Biochemist: What is the starting design, and how does it sit?

Structural biologist: It is an 82-residue minibinder against Protein ElaA from Nocardioides.

Target: MLEESRLVHLTWLHLHHRDITGRQMHDLLRLRHQVFVIEQECPDYADIDGLDVAGDTHHVLGLDGDRLVAVSRVLSPGLHGERVRIGRVVVAPEGRGTGVGHQLMAETLALCEQQWPGHPILLSAQAHLTDYYGRYGFVAVGEVYLEDDIPHLDMVRPG

Starting binder: QARVSRRRRREMAAPRLRRAIRNFRIMKSQLEMVDDGEVDPEIIREYIRLVREALRLAGGAVSPRERRRAREFLAEFLPYIR

Computed backbone of the complex, before any changes:
């Protein structure tokens, strides 16, 4: 009941960066800025790193009507390491606790499978999220490392 | 470490405190975005402990304004401290 009553039917777009409009790029960067820089109070965070429009980078956008509420970024193999790389996973505050985060991960994995079937996928996760990403088939690889004193792990979903 | 000079300790105190608070905000927002239910209180307590330790280690090396901001931040999460 709760998930049914809270689930909003979002429009999901899987966009190669060359197909993304200026408006869509502006809105996704604005959402990432609102979360990674403003909400997290990280004014020095270089969220825009040049990879949003490089190689075969794709973006997943989740829209509630005209309002962008969820995004993720998928880097093609060879662009930043050998594997497909998921990152920049963001859900706007109004979408949290409503199932949108799970939908975003499902849509992101569907894009990865469509574009690079059977290819392993990498993400970098805070160590306390290991069990969460494990539900999607990711397993930790390598050693825990610190980024700004936060323990992180690389995680790989095998092909 | 015992060999850290007073000057080096003062130079590191405010950045360390700011980083601990930032890390807590990053952790909290990430947990909220993954939709795995409510944020686990034990994770919250661990990050609060890191902020409190950074504030304690800072002692007089941070300004009254910085100390007040850190205490206001901690007060927001008082239910997790008990």
């Amino acid at each position: 009941m709760l998930e049914e009553s809270r689930l909003v039917h979002l429009t999901w777009l899987h966009l190669h960066h060359r197909d993304i409009t200026g408006r869509q790029m502006h809105d996704l960067l604005r959402l990432r800025h609102q979360v990674f820089v403003i909400e997290q109070e990280c004014p020095d965070y270089a969220d825009i790193d040049g990879l949003d429009v490089a190689g075969d980078t794709h973006h997943v956008l989740g829209l509630d009507g005209d309002r962008l509420v969820a995004v993720s970024r998928v880097l093609s193999p060879g662009l930043h390491g050998e594997r497909v790389r998921i990152g920049r996973v963001v859900v706007a505050p109004e979408g949290r606790g409503t199932g949108v985060g799970h939908q975003l991960m499902a849509e992101t994995l569907a894009l990865c499978e469509q574009q690079w079937p059977g290819h392993p996928i990498l993400l970098s996760a805070q160590a306390h999220l290991t069990d969460y990403y494990g539900r999607y088939g990711f397993v930790a690889v390598g050693e825990v490392y610190l980024e700004d004193d936060i323990p992180h792990l690389d995680m790989v979903r095998p092909g | 470490q015992a060999r850290v000079s007073r000057r080096r300790r003062r130079e590191m105190a405010a950045p360390r405190l700011r980083r601990a608070i930032r890390n807590f905000r990053i952790m909290k927002s990430q947990l909220e975005m993954v939709d795995d239910g409510e944020v686990d209180p034990e994770i919250i307590r661990e990050y609060i402990r890191l902020v409190r330790e950074a504030l304690r280690l800072a002692g007089g090396a941070v300004s009254p304004r910085e100390r007040r901001r850190a205490r206001e931040f901690l007060a927001e999460f008082l239910p997790y401290i008990r």

All structures and binding effects here are computed, not measured. The binder's first helix runs from the target's Asp148 and Asp149 past Gln40 to Arg96 and Tyr132. The following loop meets the target's backbone around Gly99, and the second helix touches its His128. This design is our first reference.

Biochemist: What happens with the binder's Ser29 to His and Glu32 to Trp?

Structural biologist: The calculation strongly disfavors this mutant and finds no reliable placement. In the reference, Ser29 hydrogen-bonds to the target's Gln40 and Glu32 forms a salt bridge with its Arg96. Bulky rings may disrupt either.

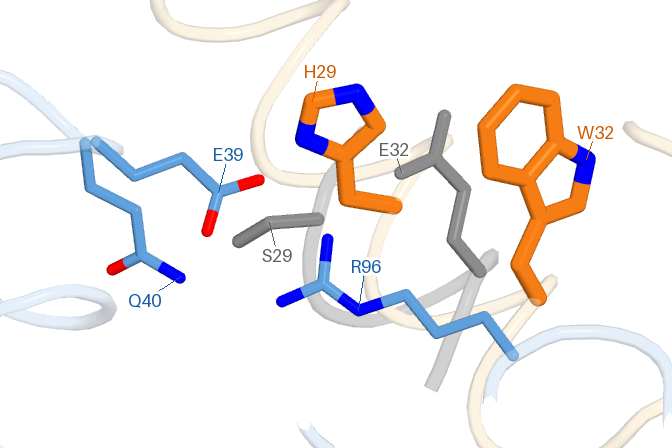
Ser29 to His and Glu32 to Trp near the target's Glu39, Gln40 and Arg96, with old side chains gray, new ones orange and target residues blue. These views use one predicted model apiece and draw its polar contacts as dashes; the discussion ignores those that don't recur across predictions.

Biochemist: And Arg19 to Asn with Ile26 to Glu?

Structural biologist: That is predicted to diminish binding. Asn19 loses the salt bridge to the target's Asp149. Glu26 gains a hydrogen bond to the target's Gln126, but puts a charge against its nonpolar Ile150, which may be costly.

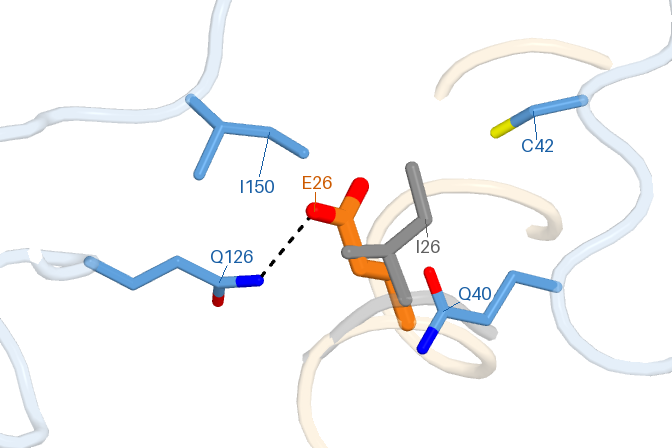
Ile26 to Glu among the target's Gln40, Cys42, Gln126 and Ile150.

Biochemist: What about Asn23 to Leu and Ser29 to Gln?

Structural biologist: The pair is predicted to be deleterious. Gln29 hydrogen-bonds to the target's Glu39 as well as Gln40. However, Leu23 cannot keep asparagine's bond to the backbone of the target's Asp148, and the binder's Arg22 loses its salt bridge there.

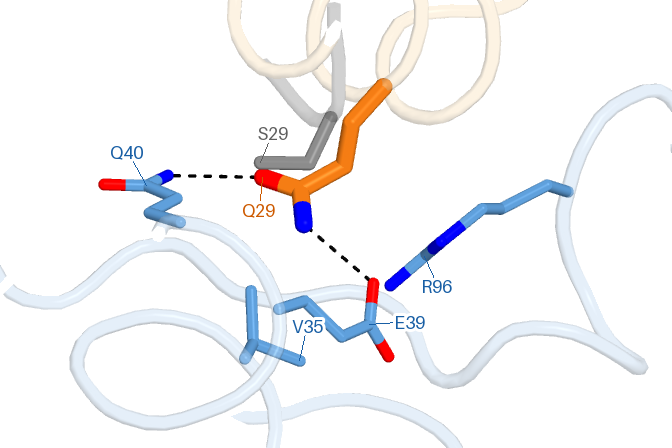
Ser29 to Gln beside the target's Glu39 and Gln40.

Biochemist: Arg22 to Tyr, together with Arg25 to Gln?

Structural biologist: Predicted binding is greatly diminished, and the complex is uncertain. These arginines pair with the target's Asp148 and Glu41, respectively, so neutral replacements probably cost attraction to an acidic surface.

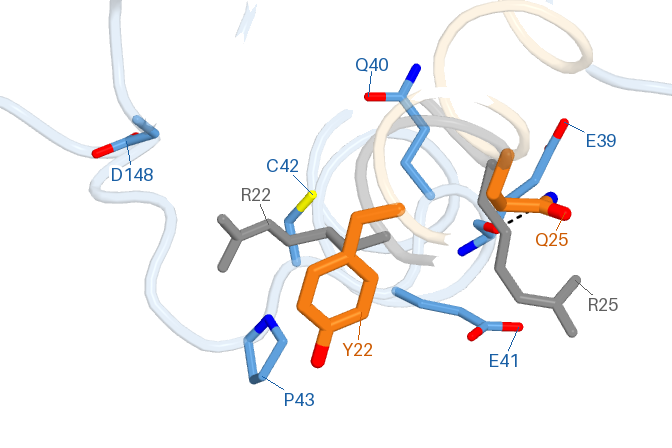
Arg22 to Tyr and Arg25 to Gln near the target's Glu41 and Asp148.

Biochemist: How do Met27 to Leu and Glu32 to Tyr fare?

Structural biologist: They are strongly disfavored, with no dependable model of the complex. Met27 normally rests against the target's His128, and tyrosine cannot replace the salt bridge to its Arg96. Either change could be responsible.

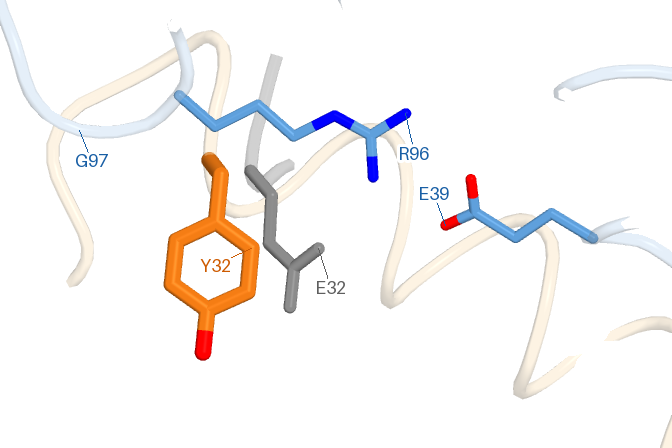
Glu32 to Tyr near the target's Glu39 and Arg96.

Biochemist: Suppose Glu32 goes to Leu and Asp36 to Ser?

Structural biologist: The prediction is deleterious. Leu32 only grazes the target's Arg96, while Ser36 gives up its Tyr132 and Arg135. Both acids formed salt bridges, whose loss plausibly explains the result.

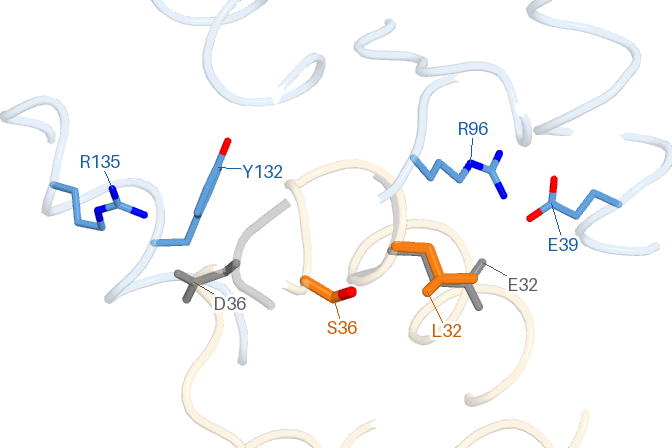
Glu32 to Leu and Asp36 to Ser with the target's Arg96, Tyr132 and Arg135.

Biochemist: What of Asn23 to Ala with Ile26 to Val?

Structural biologist: This mutant is predicted to boost binding and becomes the reference. Ala23 surrenders the hydrogen bond to the target's Asp148. Val26 still nestles against the target's Gln40 and Ile150, and its backbone now bonds to Gln126. The binder's Arg22 also gains a salt bridge to the target's Asp44. Smaller side chains may let the helix settle better.

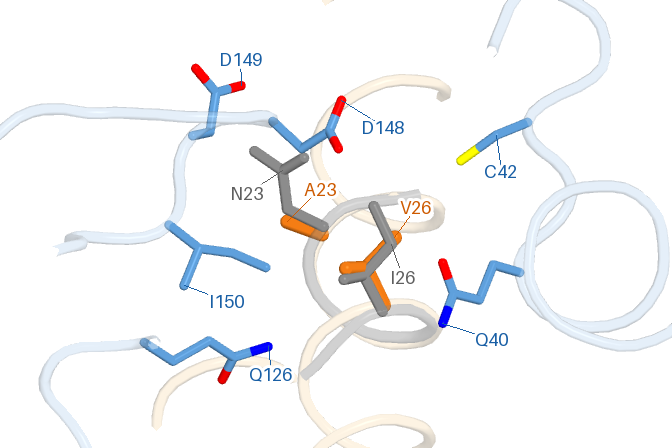
Asn23 to Ala and Ile26 to Val near the target's Gln40, Gln126, Asp148 and Ile150.

Biochemist: And Val34 to Thr with Ile43 to Val?

Structural biologist: The calculation disfavors them. Thr34 keeps valine's contacts with the target's Leu129 and Tyr132, but brings a hydroxyl to a largely nonpolar spot. The shorter Val43 loses the target's His128, as does the binder's Tyr47.

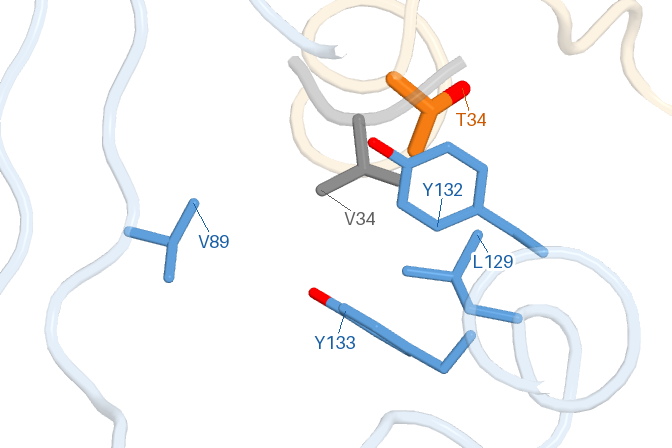
Val34 to Thr beside the target's Leu129 and Tyr132.

Biochemist: What about Glu32 to Ala, Val34 to Pro, Ile43 to Ala and Tyr47 to Trp?

Structural biologist: That set is predicted to be highly deleterious, leaving the binder's position unresolved. It alters the partners of the target's Arg96, Leu129 and His128 at once, and proline may distort the helix end.

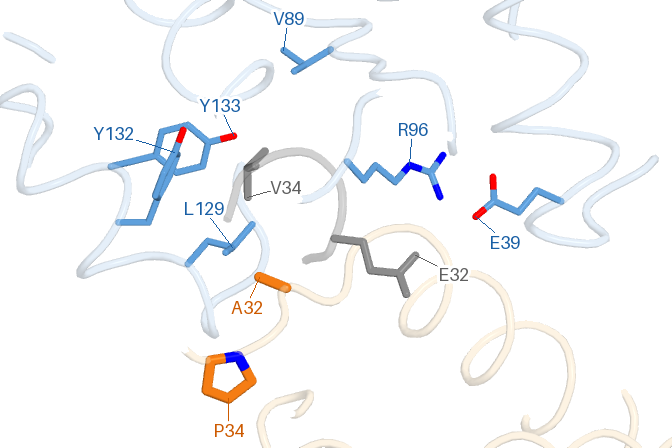
Val34 to Pro and Glu32 to Ala, laid onto the reference pose, near the target's Arg96, Leu129 and Tyr132.

Biochemist: Ala23 to Leu, Leu31 to Gly, Asp35 to Glu and Asp36 to Leu?

Structural biologist: These are heavily disfavored, and no trustworthy arrangement emerges. Glycine removes the side chain touching the target's Leu129 and may loosen the helix. Both loop aspartates lie by the target's His102, but blame cannot be assigned.

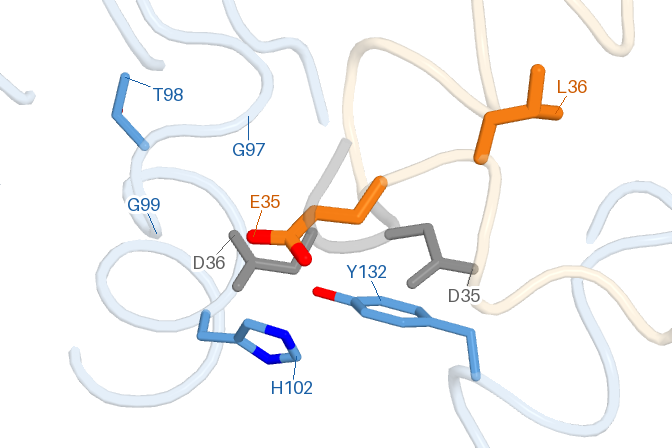
Asp35 to Glu and Asp36 to Leu near the target's Gly99 and His102.

Biochemist: How about Pro15 to Glu, Ser29 to Thr, Glu38 to Pro and Ile44 to Leu?

Structural biologist: The combination is predicted to be beneficial and is carried forward. Thr29 keeps serine's hydrogen bond to the target's Glu39, loses the one to Gln40, and sits against both. The other positions make no lasting target contact before or after, though they might help by shaping the binder.

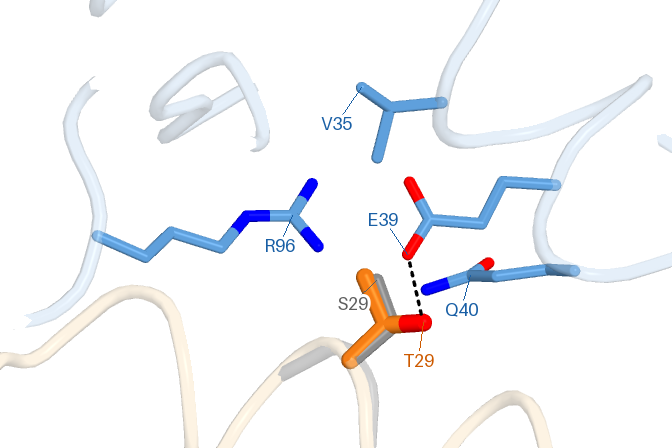
Ser29 to Thr beside the target's Glu39 and Gln40.

Biochemist: And Arg25 to Gln with Glu32 to Phe?

Structural biologist: They are predicted to diminish binding. Gln25 trades the salt bridge with the target's Glu41 for a hydrogen bond, and Phe32 merely brushes its Arg96. Charge pairing seems to matter here.

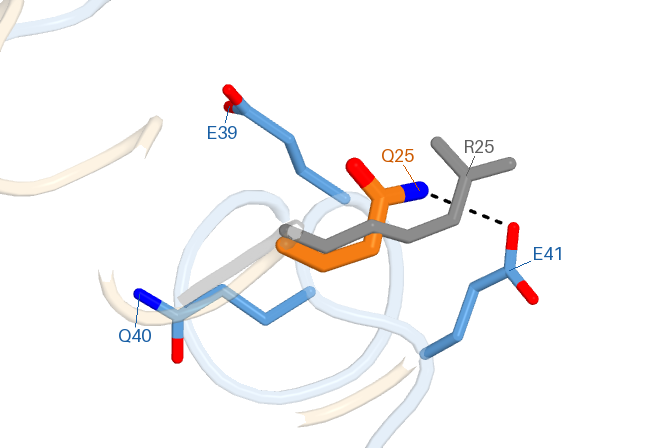
Arg25 to Gln beside the target's Gln40 and Glu41.

Biochemist: What do Arg8 to Glu and Ile43 to Val do?

Structural biologist: This mutant is disfavored. Position 8 has no steady target contact either way, while Val43 again falls short of the target's His128. That suggests length matters at 43, although the charge reversal could contribute.

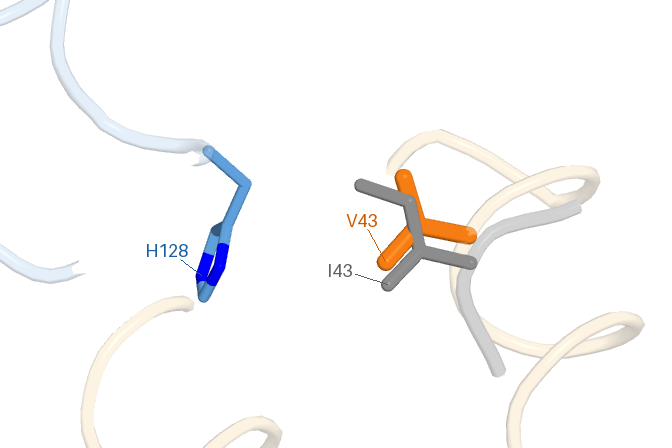
Ile43 to Val beside the target's His128.

Biochemist: Thr29 to Asp and Glu32 to Lys?

Structural biologist: The predicted effect is severely deleterious, with no credible docking. Asp29 would face the target's Glu39 and Lys32 its Arg96, so repulsion is a likely cause, even though Glu32 itself lies near that glutamate.

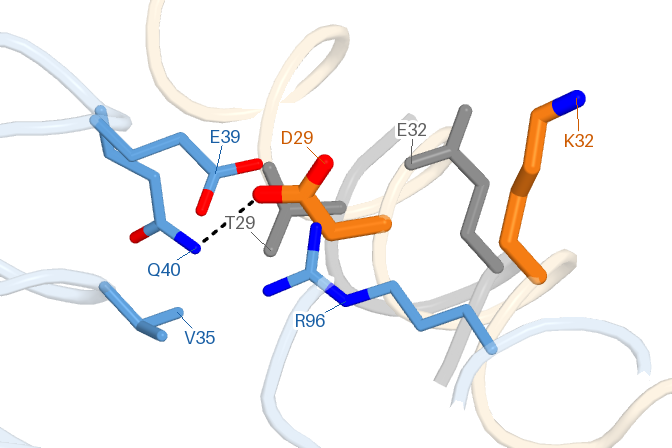
Thr29 to Asp and Glu32 to Lys near the target's Glu39 and Arg96.

Biochemist: What about Phe24 to Met and Leu31 to Ile?

Structural biologist: The calculation favors this pair, making it the reference. Position 24 stays off the interface, and Ile31 keeps the target's His128 but lets go of Leu129. The binder's Ala23 and Met27 gain contacts while others disappear, so the contacts offer no clear explanation.

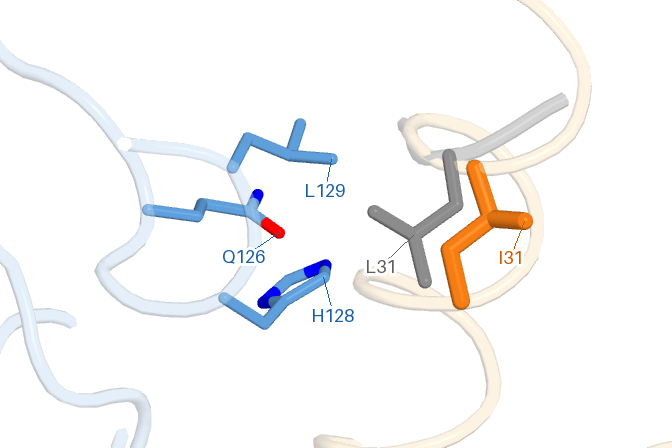
Leu31 to Ile near the target's His128 and Leu129.

Biochemist: And Arg25 to Pro with Met27 to Lys?

Structural biologist: They are predicted to diminish binding sharply, and the binding mode is unclear. Proline removes the salt bridge to the target's Glu41 and probably kinks the helix. Lysine brings charge where methionine lies against the target's His128 and Ile150.

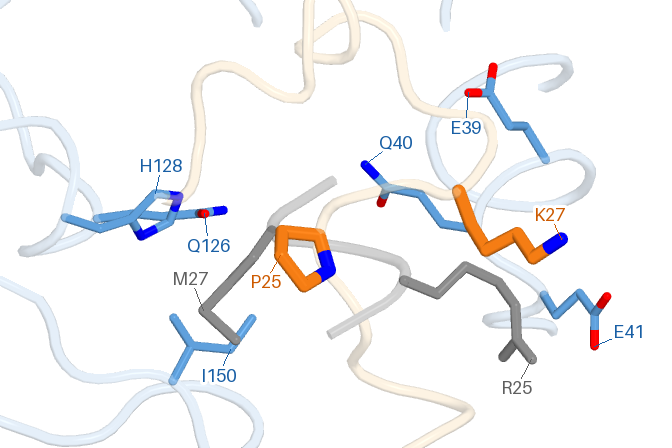
Arg25 to Pro and Met27 to Lys, laid onto the reference pose, near the target's Glu41, His128 and Ile150.

Biochemist: How do Gln30 to Ser and Tyr47 to Gln fare?

Structural biologist: They are predicted to be beneficial and are kept. Gln30 simply leans on the target's Gln126, whereas Ser30 hydrogen-bonds to both Gln126 and His128. That may outweigh the loss at 47, where glutamine drops tyrosine's bond to the backbone of the target's Asp149 and only skims its Pro151.

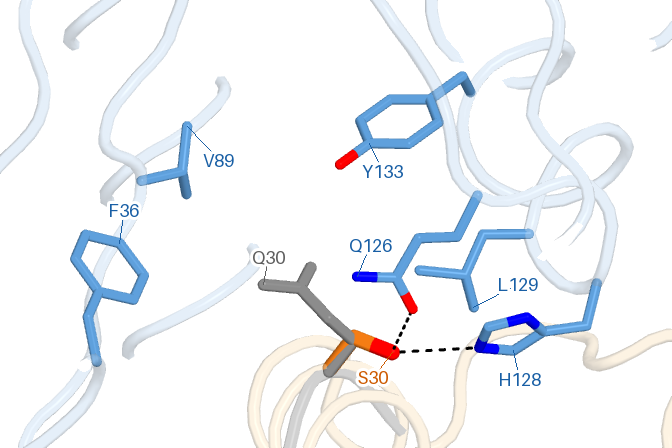
Gln30 to Ser near the target's Gln126 and His128.

Biochemist: Which design is best overall?

Structural biologist: That last mutant, which is strongly favored over the start and has a confidently predicted interface.

Final binder: QARVSRRRRREMAAERLRRAIRAMRVMKTSIEMVDDGPVDPEILREQIRLVREALRLAGGAVSPRERRRAREFLAEFLPYIR

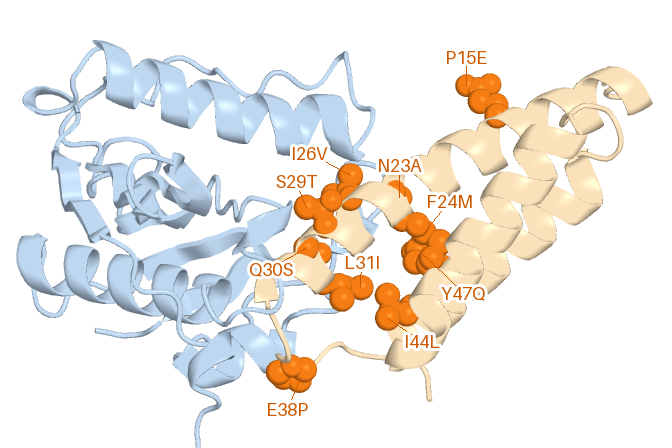
The final complex, with the target pale blue, the binder pale orange and side chains that differ from the start as orange spheres.

Biochemist: So what does this target want from a binder?

Structural biologist: Mutations always come in groups, so individual preferences are inferred. The predictions favor arginines at binder positions 19, 22 and 25, facing the target's Asp149, Asp44 and Glu41, and glutamate at 32 for its Arg96. They favor small nonpolar residues at 23 and 26 against the target's Ile150, and short hydroxyl side chains at 29, for its Glu39, and 30, for its Gln126 and His128.

Nonpolar binder residues supply much of the remaining interface. Met27, Ile31, Ile43 and Leu44 surround the target's His128, Met33 meets its Val90 and Val91, and Val34 and Pro38 touch its Tyr132. The binder's Asp35 hydrogen-bonds to the target backbone around Gly99.

The predictions argue against removing those salt bridges, shortening Ile43, putting charge at 26, 27 or 29, or introducing proline or glycine into the contacting stretch of the first helix.